Student: The target is the nucleoid-associated protein JO132_20855 from Streptosporangiales, or possibly one domain of it.

Its sequence is MDMQQLFAAAQQMQEQLMNAQQALADAEVTGTAGGGLVKATVNGQGELLDLSIEAAAVHPDDPPEETARTIADLVLAAVRDACRAAEDLQQQQMGPFAAAVQGGLPGLNLPGGLDLSGLGIGAPAPGGEAPAGQDDADDQET

The starting design, a 65-residue minibinder, is SSFFEMMLKLAEEMAERAKTKEEAIRAYIFAMVLAGYAEQRGISTEEVERRLNRAFERLEKILNN

Structure prediction before any mutation:
């Protein structure tokens, strides 16, 4: 591989990275709590963009401190729900990105081409055994 | 975890699994792209640099054989 091919590969990977980041920044997902009384909107990177609280979440007969605490709990739940949806988007974006990085770059003659054998991430060509992401990432908690 | 963390994990796995020079070149290019991206975005922490440097060191052993 000569230096022009190396530079072109780096440029294309950089473009794929920028495209993936832009797609996540442009995407919006929502989370809800309280049967829809609170709705949080985040982008694909998990940044909070909007928050709405319906008037029905306010009970005028309750002490104000109780209403404030209930609304805060619902906001946390709605934001967590939205962030889970954003993580799902990030995982969906990883497949096409990994394919492009490992062999989907036009004009580049890398061994292994577009082959993502198995699961999409960690599908290298060196022996075809278990993908690396199958164990540790899923064992994080929740 | 952020999308960058997922990309960093991909670079580490590519470096650990590379066995041929062609695989090592591909992994090295991707690690270089991530290093540049992290520096440009101001997220090149000491941990990020350490993880990428470990990948570079592993890949250089393959490339120098």
């Amino acid at each position: 591989m000569d230096m022009q091919q190396l530079f072109a590969a780096a440029q294309q990977m950089q473009e794929q990275l920028m495209n993936a980041q832009q797609a996540l920044a442009d995407a919006e997902v929502t989370g809800t709590a309280g049967g829809g009384l609170v709705k949080a909107t985040v982008n694909g990177q998990g940044e909070l963009l909007d928050l709405s609280i319906e008037a029905a979440a306010v009970h005028p007969d309750d002490p104000p401190e109780e209403t404030a605490r209930t609304i805060a709990d619902l906001v946390l739940a709605a934001v967590r729900d939205a962030c889970r949806a954003a993580e799902d988007l990030q995982q969906q974006q990883m497949g096409p990105f990994a394919a492009a990085v490992q062999g989907g770059l036009p004009g580049l003659n890398l061994p292994g081409g577009l082959d993502l054998s198995g699961l999409g991430i960690g599908a290298p060509a060196p022996g075809g055994e278990a993908p690396a992401g199958q164990d540790d990432a899923d064992d994080q908690e929740t | 975890s952020s999308f960058f963390e997922m990309m960093l994990k991909l670079a580490e796995e590519m470096a650990e699994r590379a066995k041929t020079k062609e695989e090592a070149i591909r992994a090295y290019i991707f690690a270089m792209v991530l290093a540049g991206y992290a520096e440009q975005r101001g997220i090149s922490t000491e941990e990020v640099e350490r993880r990428l440097n470990r990948a570079f060191e592993r890949l250089e052993k393959i490339l120098n054989n």

Where does it sit?

Tutor: Its first two helices lie against two largely helical stretches of the target, roughly M1 to L24 and Q90 to Q102, where nonpolar side chains mix with glutamines. All structures and binding effects here come from computational prediction, not from experiment.

Student: With that design as the template, what does M14A do?

Tutor: The mutant is predicted to bind better and becomes the template. In helix 1, methionine reached target V101 and Q102, while alanine keeps only V101. The binder shifts, bringing its F3 to target Q21 and its M7 to target M94, so the gain may come from how it settles overall.

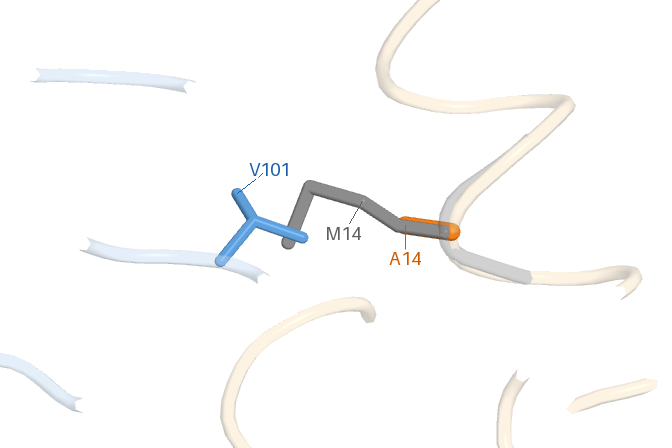
M14A beside target V101, with the old side chain gray, the new one orange and target residues blue. Dashes in these pictures mark polar contacts in a single prediction; some don't hold up in repeat predictions, and the text doesn't count them.

Student: What about E60D?

Tutor: Predicted affinity is about the same, so the template stays. The pose moves, but neither acidic side chain at this helix 3 position makes lasting contact with the target.

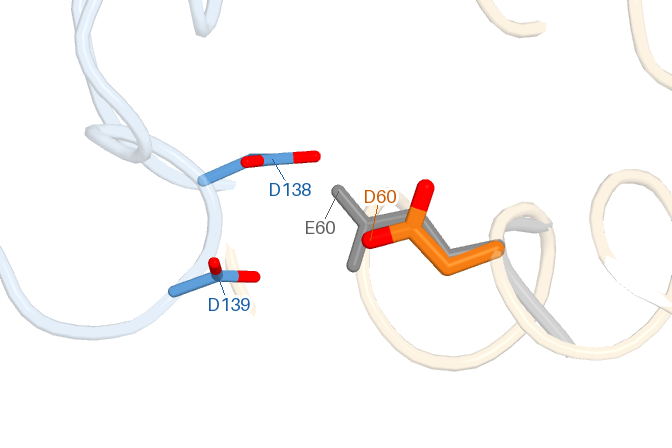
E60D, with target D138 and D139.

Student: And I29A, in helix 2?

Tutor: This is expected to enhance affinity, and it is carried forward. Isoleucine touched target L6, A9 and A10, and alanine retains the two alanines. In the shifted pose, binder I25 and Y28 take over L6, and I25 also meets target Q5. A small side chain probably lets the helices nest more comfortably.

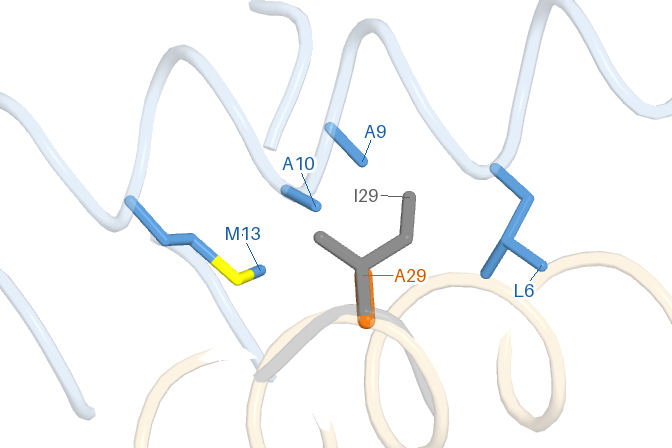
I29A, with target L6, A9, A10 and M13.

Student: What happens with A14M+Y37Q?

Tutor: Expected affinity hardly moves, and the template is unchanged. The restored methionine regains target Q102. In helix 2, glutamine keeps tyrosine's contact with target L17 but loses its hydrogen bond to Q21. The effects could cancel, or both could be small.

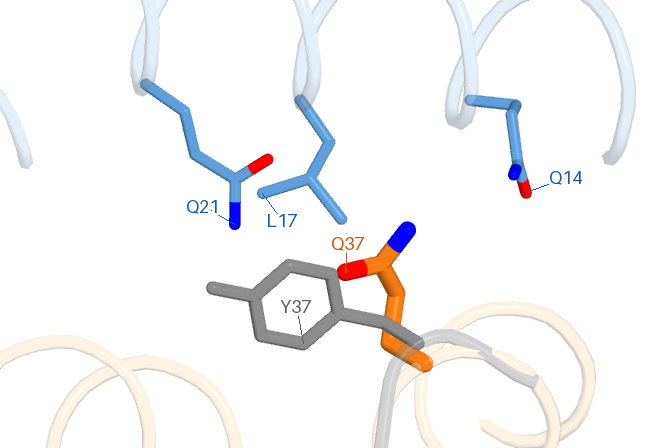
Y37Q, with target Q14, L17 and Q21.

Student: How does S2L fare?

Tutor: It is predicted to bind worse and is dropped. At the start of helix 1, serine hydrogen-bonds to target Q90, whereas leucine rests against target E87. Trading a polar bond for a greasy group beside a charge is a plausible cost.

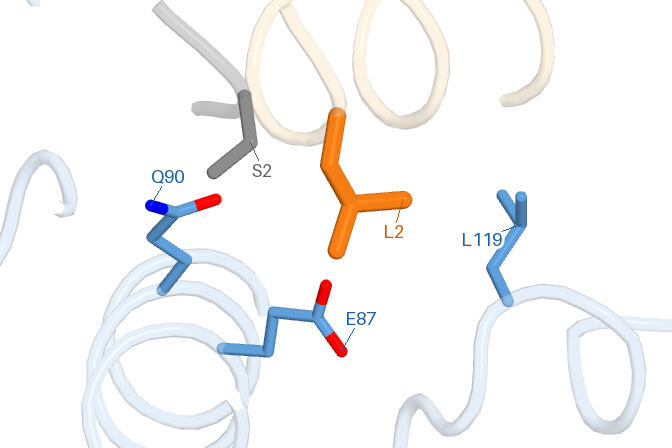
S2L, with target E87, Q90 and L119.

Student: And R41G?

Tutor: There is no appreciable change in predicted binding, so the template stands. Arginine, in helix 2, only grazed target Q21, and glycine makes no steady contact, so little seems to be lost.

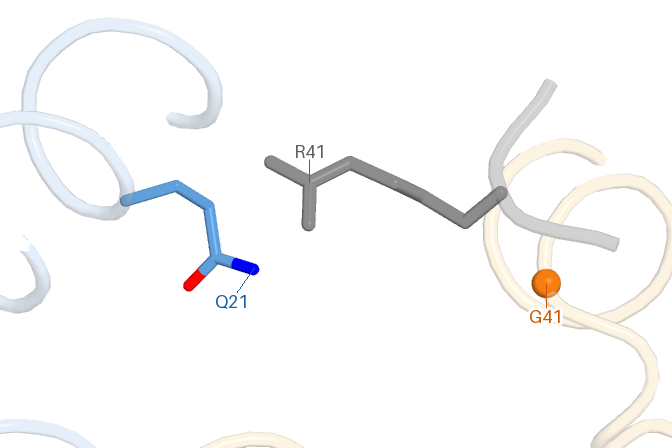
R41G, with target Q21.

Student: What does F3L+L10G do in helix 1?

Tutor: The pair is expected to reduce affinity sharply and is discarded. Binder F3 bridged both target stretches, touching A20, L24, Q90, Q93 and M94, but leucine reaches only Q90 and M94. Binder L10 lay against target M94, F97 and A98, while glycine merely brushes Q102. Both mutations remove nonpolar surface, and glycine also tends to loosen helices, so either could be responsible.

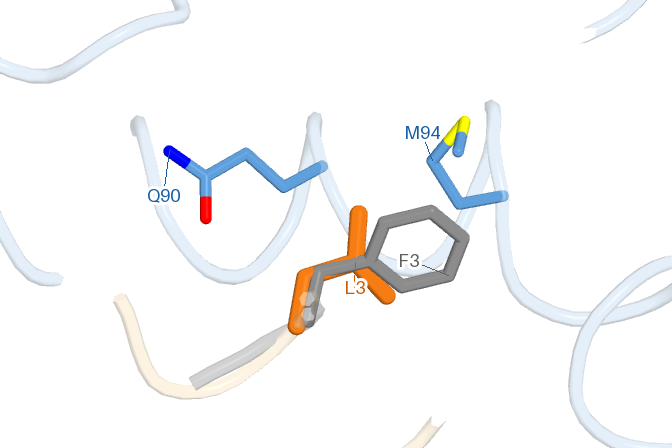
F3L, with target Q90 and M94.

Student: How about F3Y+A29L?

Tutor: This mutant is predicted to bind far worse and is set aside. Tyrosine keeps the ring's neighbours and adds target Q21, but the backbone hydrogen bond to target Q90 gives way to a bond with the backbone of Q93. Leucine touches target A9 and A10, as alanine did. The pose shifts, binder S2 loses its bond to Q90, and binder I25 leaves target Q5 and L6. Renewed bulk at 29 may pry the helices apart, though tyrosine could also contribute.

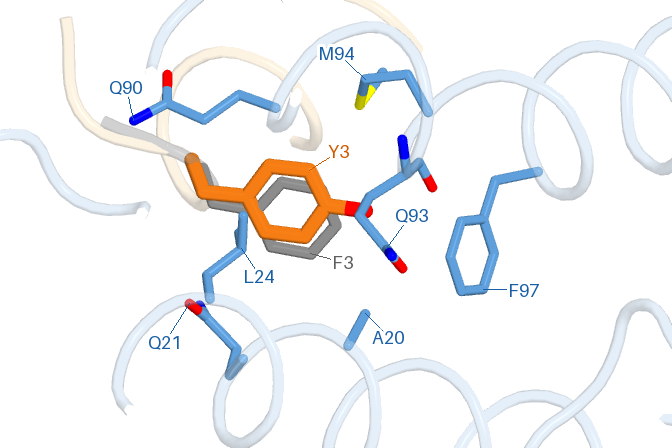
F3Y, with target A20, Q21, L24, Q90, Q93, M94 and F97.

Student: And F3Y+A29P?

Tutor: It is expected to reduce affinity, so the template holds. Tyrosine behaves as before. Proline adds target L6 to A9 and A10, yet binder I25 again loses Q5 and L6, and binder R26 loses a hydrogen bond to the backbone of target V101. Proline may distort helix 2, but tyrosine's share remains unknown.

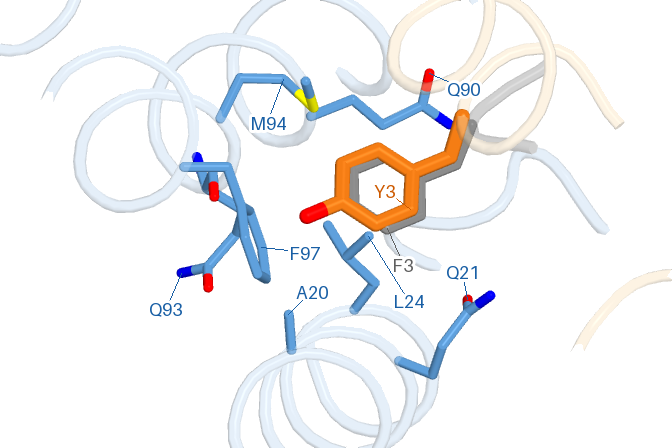
F3Y, with target residues including A20, L24, Q93 and M94.

Student: What comes of F3L+F30N?

Tutor: The mutant is predicted to bind much worse and is not kept. Binder F3 linked the two target stretches, and F30, in helix 2, covered target M13, F97 and V101. The new complex is too uncertain for its contacts to be read. Shrinking one ring while making the other position polar presumably undermines the nonpolar interface.

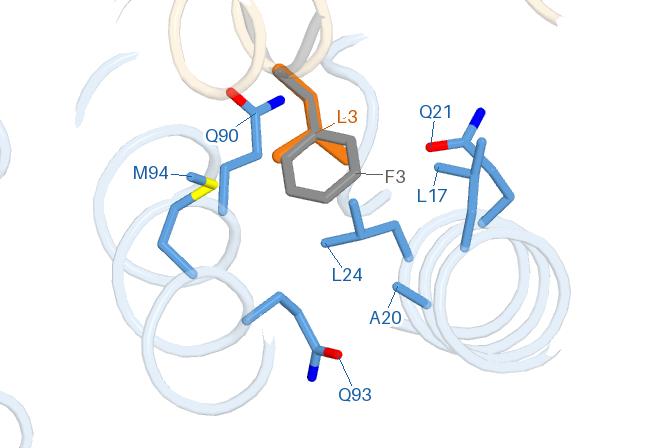
F3L laid onto the template's pose, with target residues including A20, L24, Q90 and M94.

Student: What about L10F+Y37I?

Tutor: A large reduction in affinity is expected, and the template stays. Phenylalanine keeps target M94, F97 and A98 and adds V101 and L110. Isoleucine keeps target L17 but loses tyrosine's hydrogen bond to Q21, which now bonds to binder R41. The contacts don't explain so large a drop, particularly as the mutant carrying Y37Q lost that bond with little effect.

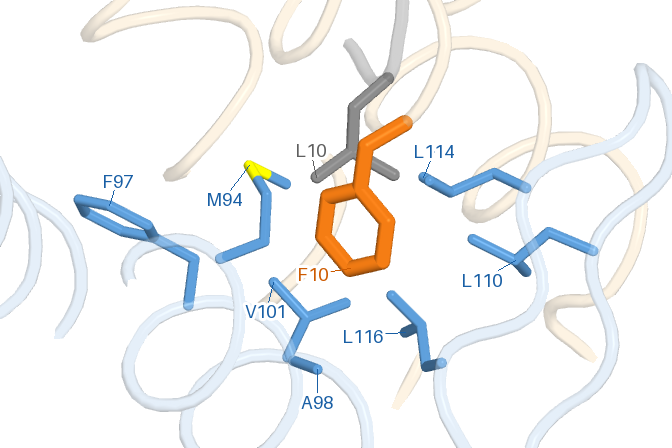
L10F, with target residues including M94, F97, A98, V101 and L110.

Student: And M32W, in helix 2?

Tutor: Predicted binding is essentially level, so it isn't adopted. Methionine touched target L6, and tryptophan extends to F7 and A10 as well. There seems to be room for the ring, but touching more brings no evident benefit.

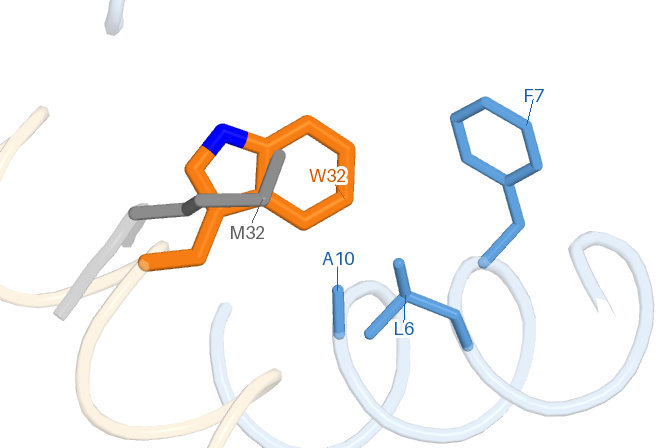
M32W, with target L6, F7 and A10.

Student: What does L10V do?

Tutor: It is predicted to bind worse and is left behind. The pose shifts, and valine touches target I121 in place of leucine's M94, F97 and A98. It is probably too short to reach that patch, and its branching next to the backbone suits a helix less well.

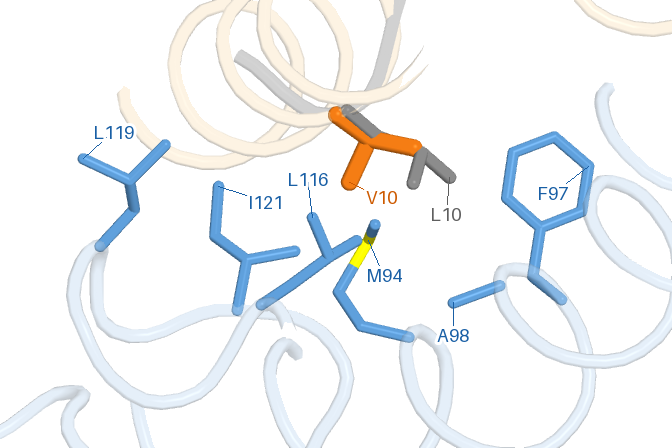
L10V, with target residues including M94, F97, A98 and I121.

Student: How does R17N fare?

Tutor: Affinity is expected to stay much the same, as does the template. Neither polar side chain at this helix 1 position engages the target consistently.

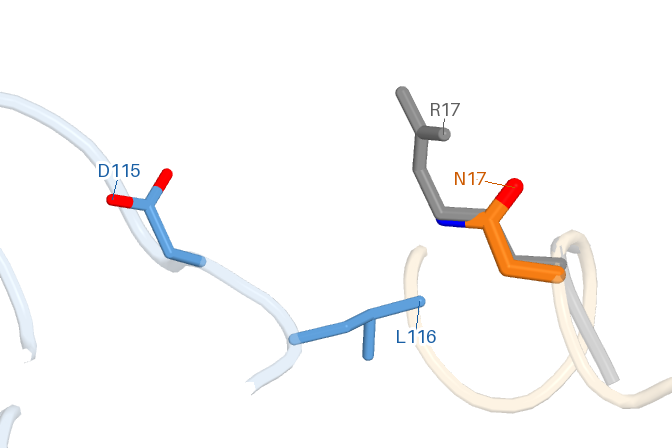
R17N, with target D115 and L116.

Student: And R17M+F30L?

Tutor: This mutant is predicted to bind better and becomes the template. Methionine finds L114 in a target loop, where arginine had no steady partner. Leucine keeps target M13 and V101 but gives up F97. Binder A14 now sits against V101 and binder A29 against M13, though binder M7 loses target L17. The new nonpolar contact, a closer fit at 30, or both could explain the gain.

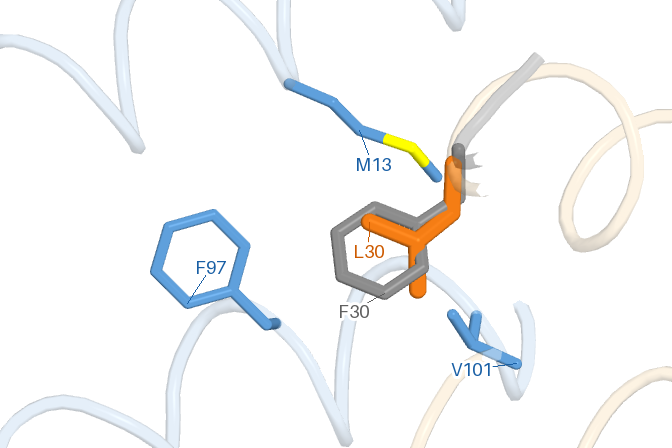
F30L, with target M13, F97 and V101.

Student: What about R26T, in helix 2?

Tutor: It is expected to reduce affinity, so arginine stays. Arginine hydrogen-bonds to the backbone of target A100 and V101 and touches G103. Threonine only touches V101, and the pose shifts. Backbone carbonyls near the end of a helix are good partners for a long, positive side chain, and threonine probably cannot reach them.

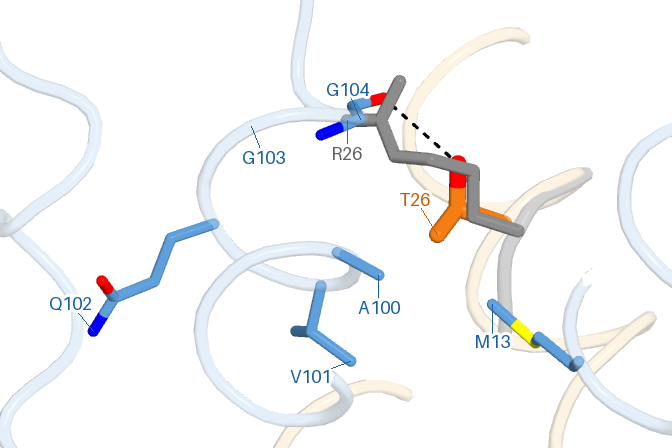
R26T, with target residues including A100, V101 and G103.

Student: And E13N, in helix 1?

Tutor: The mutant is predicted to bind about as well as the template, which is retained. Glutamate skimmed target L114, D115 and L116, while asparagine bonds to the backbone of D115 and contacts L116. A bond to a potentially mobile loop may be worth little.

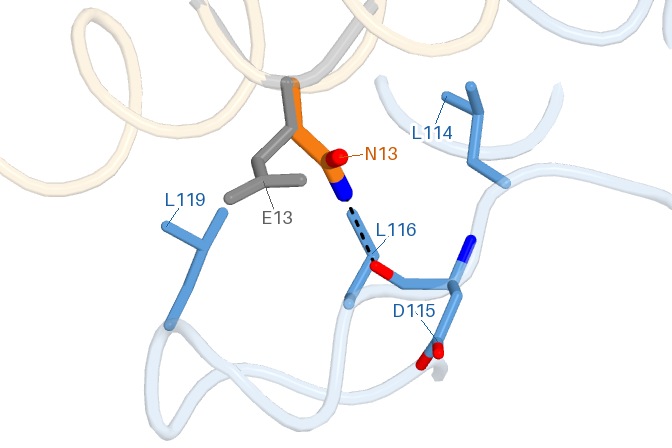
E13N, with target L114, D115, L116 and L119.

Student: What happens with M6I?

Tutor: It is expected to reduce affinity greatly and is rejected. From helix 1, methionine lies along target Q90, Q91 and M94, while isoleucine keeps only M94. Both are nonpolar, so shape probably matters: a long, flexible chain can follow the glutamines where a short, branched one cannot.

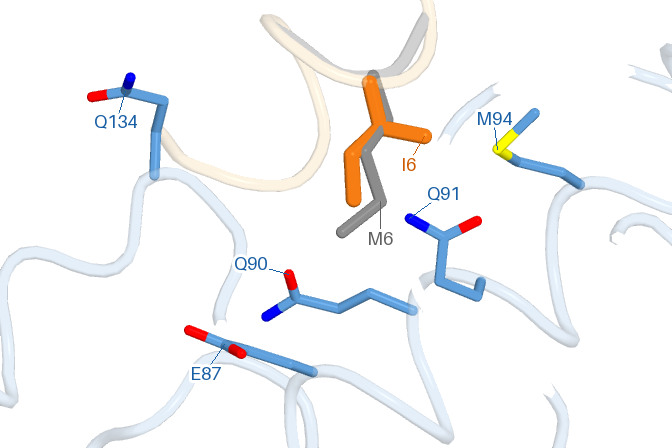
M6I, with target residues including Q90, Q91 and M94.

Student: And F3R?

Tutor: The mutant is predicted to bind far worse and is not taken up. Phenylalanine sat among target A20, Q21, L24, Q90, Q93 and M94, and with arginine no reliable placement of the binder emerges. Burying a charge in that pocket is probably too costly.

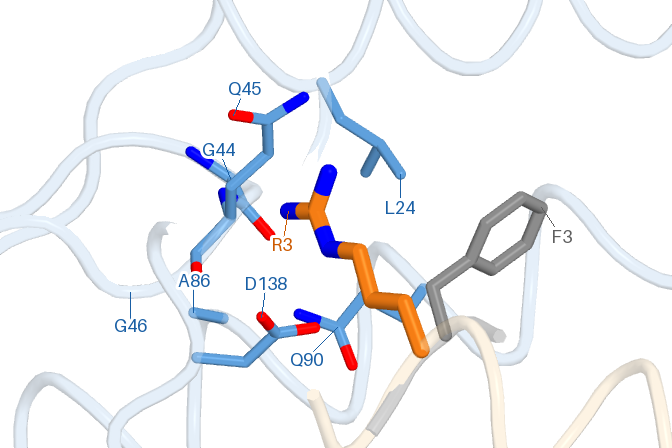
F3R laid onto the template's pose, with target residues including L24 and Q90.

Student: Which design comes out best overall?

Tutor: The one carrying M14A+R17M+I29A+F30L. It is predicted to bind far better than the starting design, with a confidently modelled interface.

Its sequence is SSFFEMMLKLAEEAAEMAKTKEEAIRAYALAMVLAGYAEQRGISTEEVERRLNRAFERLEKILNN

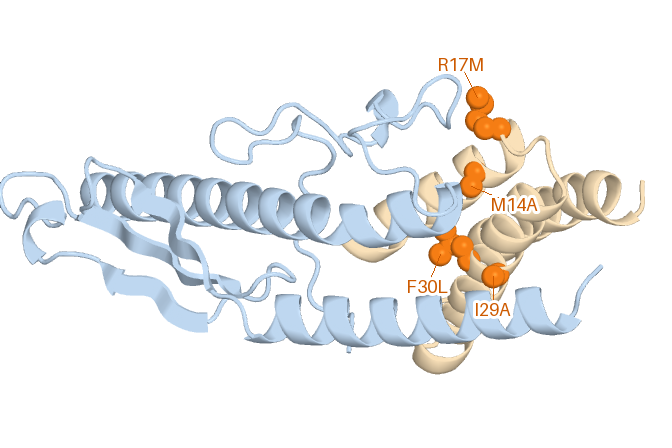
The final complex, with the target pale blue, the binder pale orange and the side chains that differ from the start as orange spheres.

Student: So what does this target want from a binder?

Tutor: The predictions favor well-fitted nonpolar side chains around target M94. In binder helix 1, that means phenylalanine at 3 bridging the two target stretches, methionine at 6 along Q90 and Q91, and leucine at 10 against F97 and A98. In helix 2, they favor alanine at 29, facing target A9 and A10. Two polar anchors also appear useful: binder S2 bonding to target Q90, and binder R26 to the backbone of target A100 and V101.

Methionine at 17 and leucine at 30 are favored as a pair, reaching target L114 and the M13 and V101 patch respectively. Alanine at 14 helped initially, though methionine later returned alongside Y37Q without clear cost. Binder positions 13, 32, 41 and 60 tolerated the replacements tried.

The predictions argue against a charge at 3, short branched side chains at 6 or 10, bulk at 29, and removing either polar anchor. They reward a fitting shape more consistently than extra contact.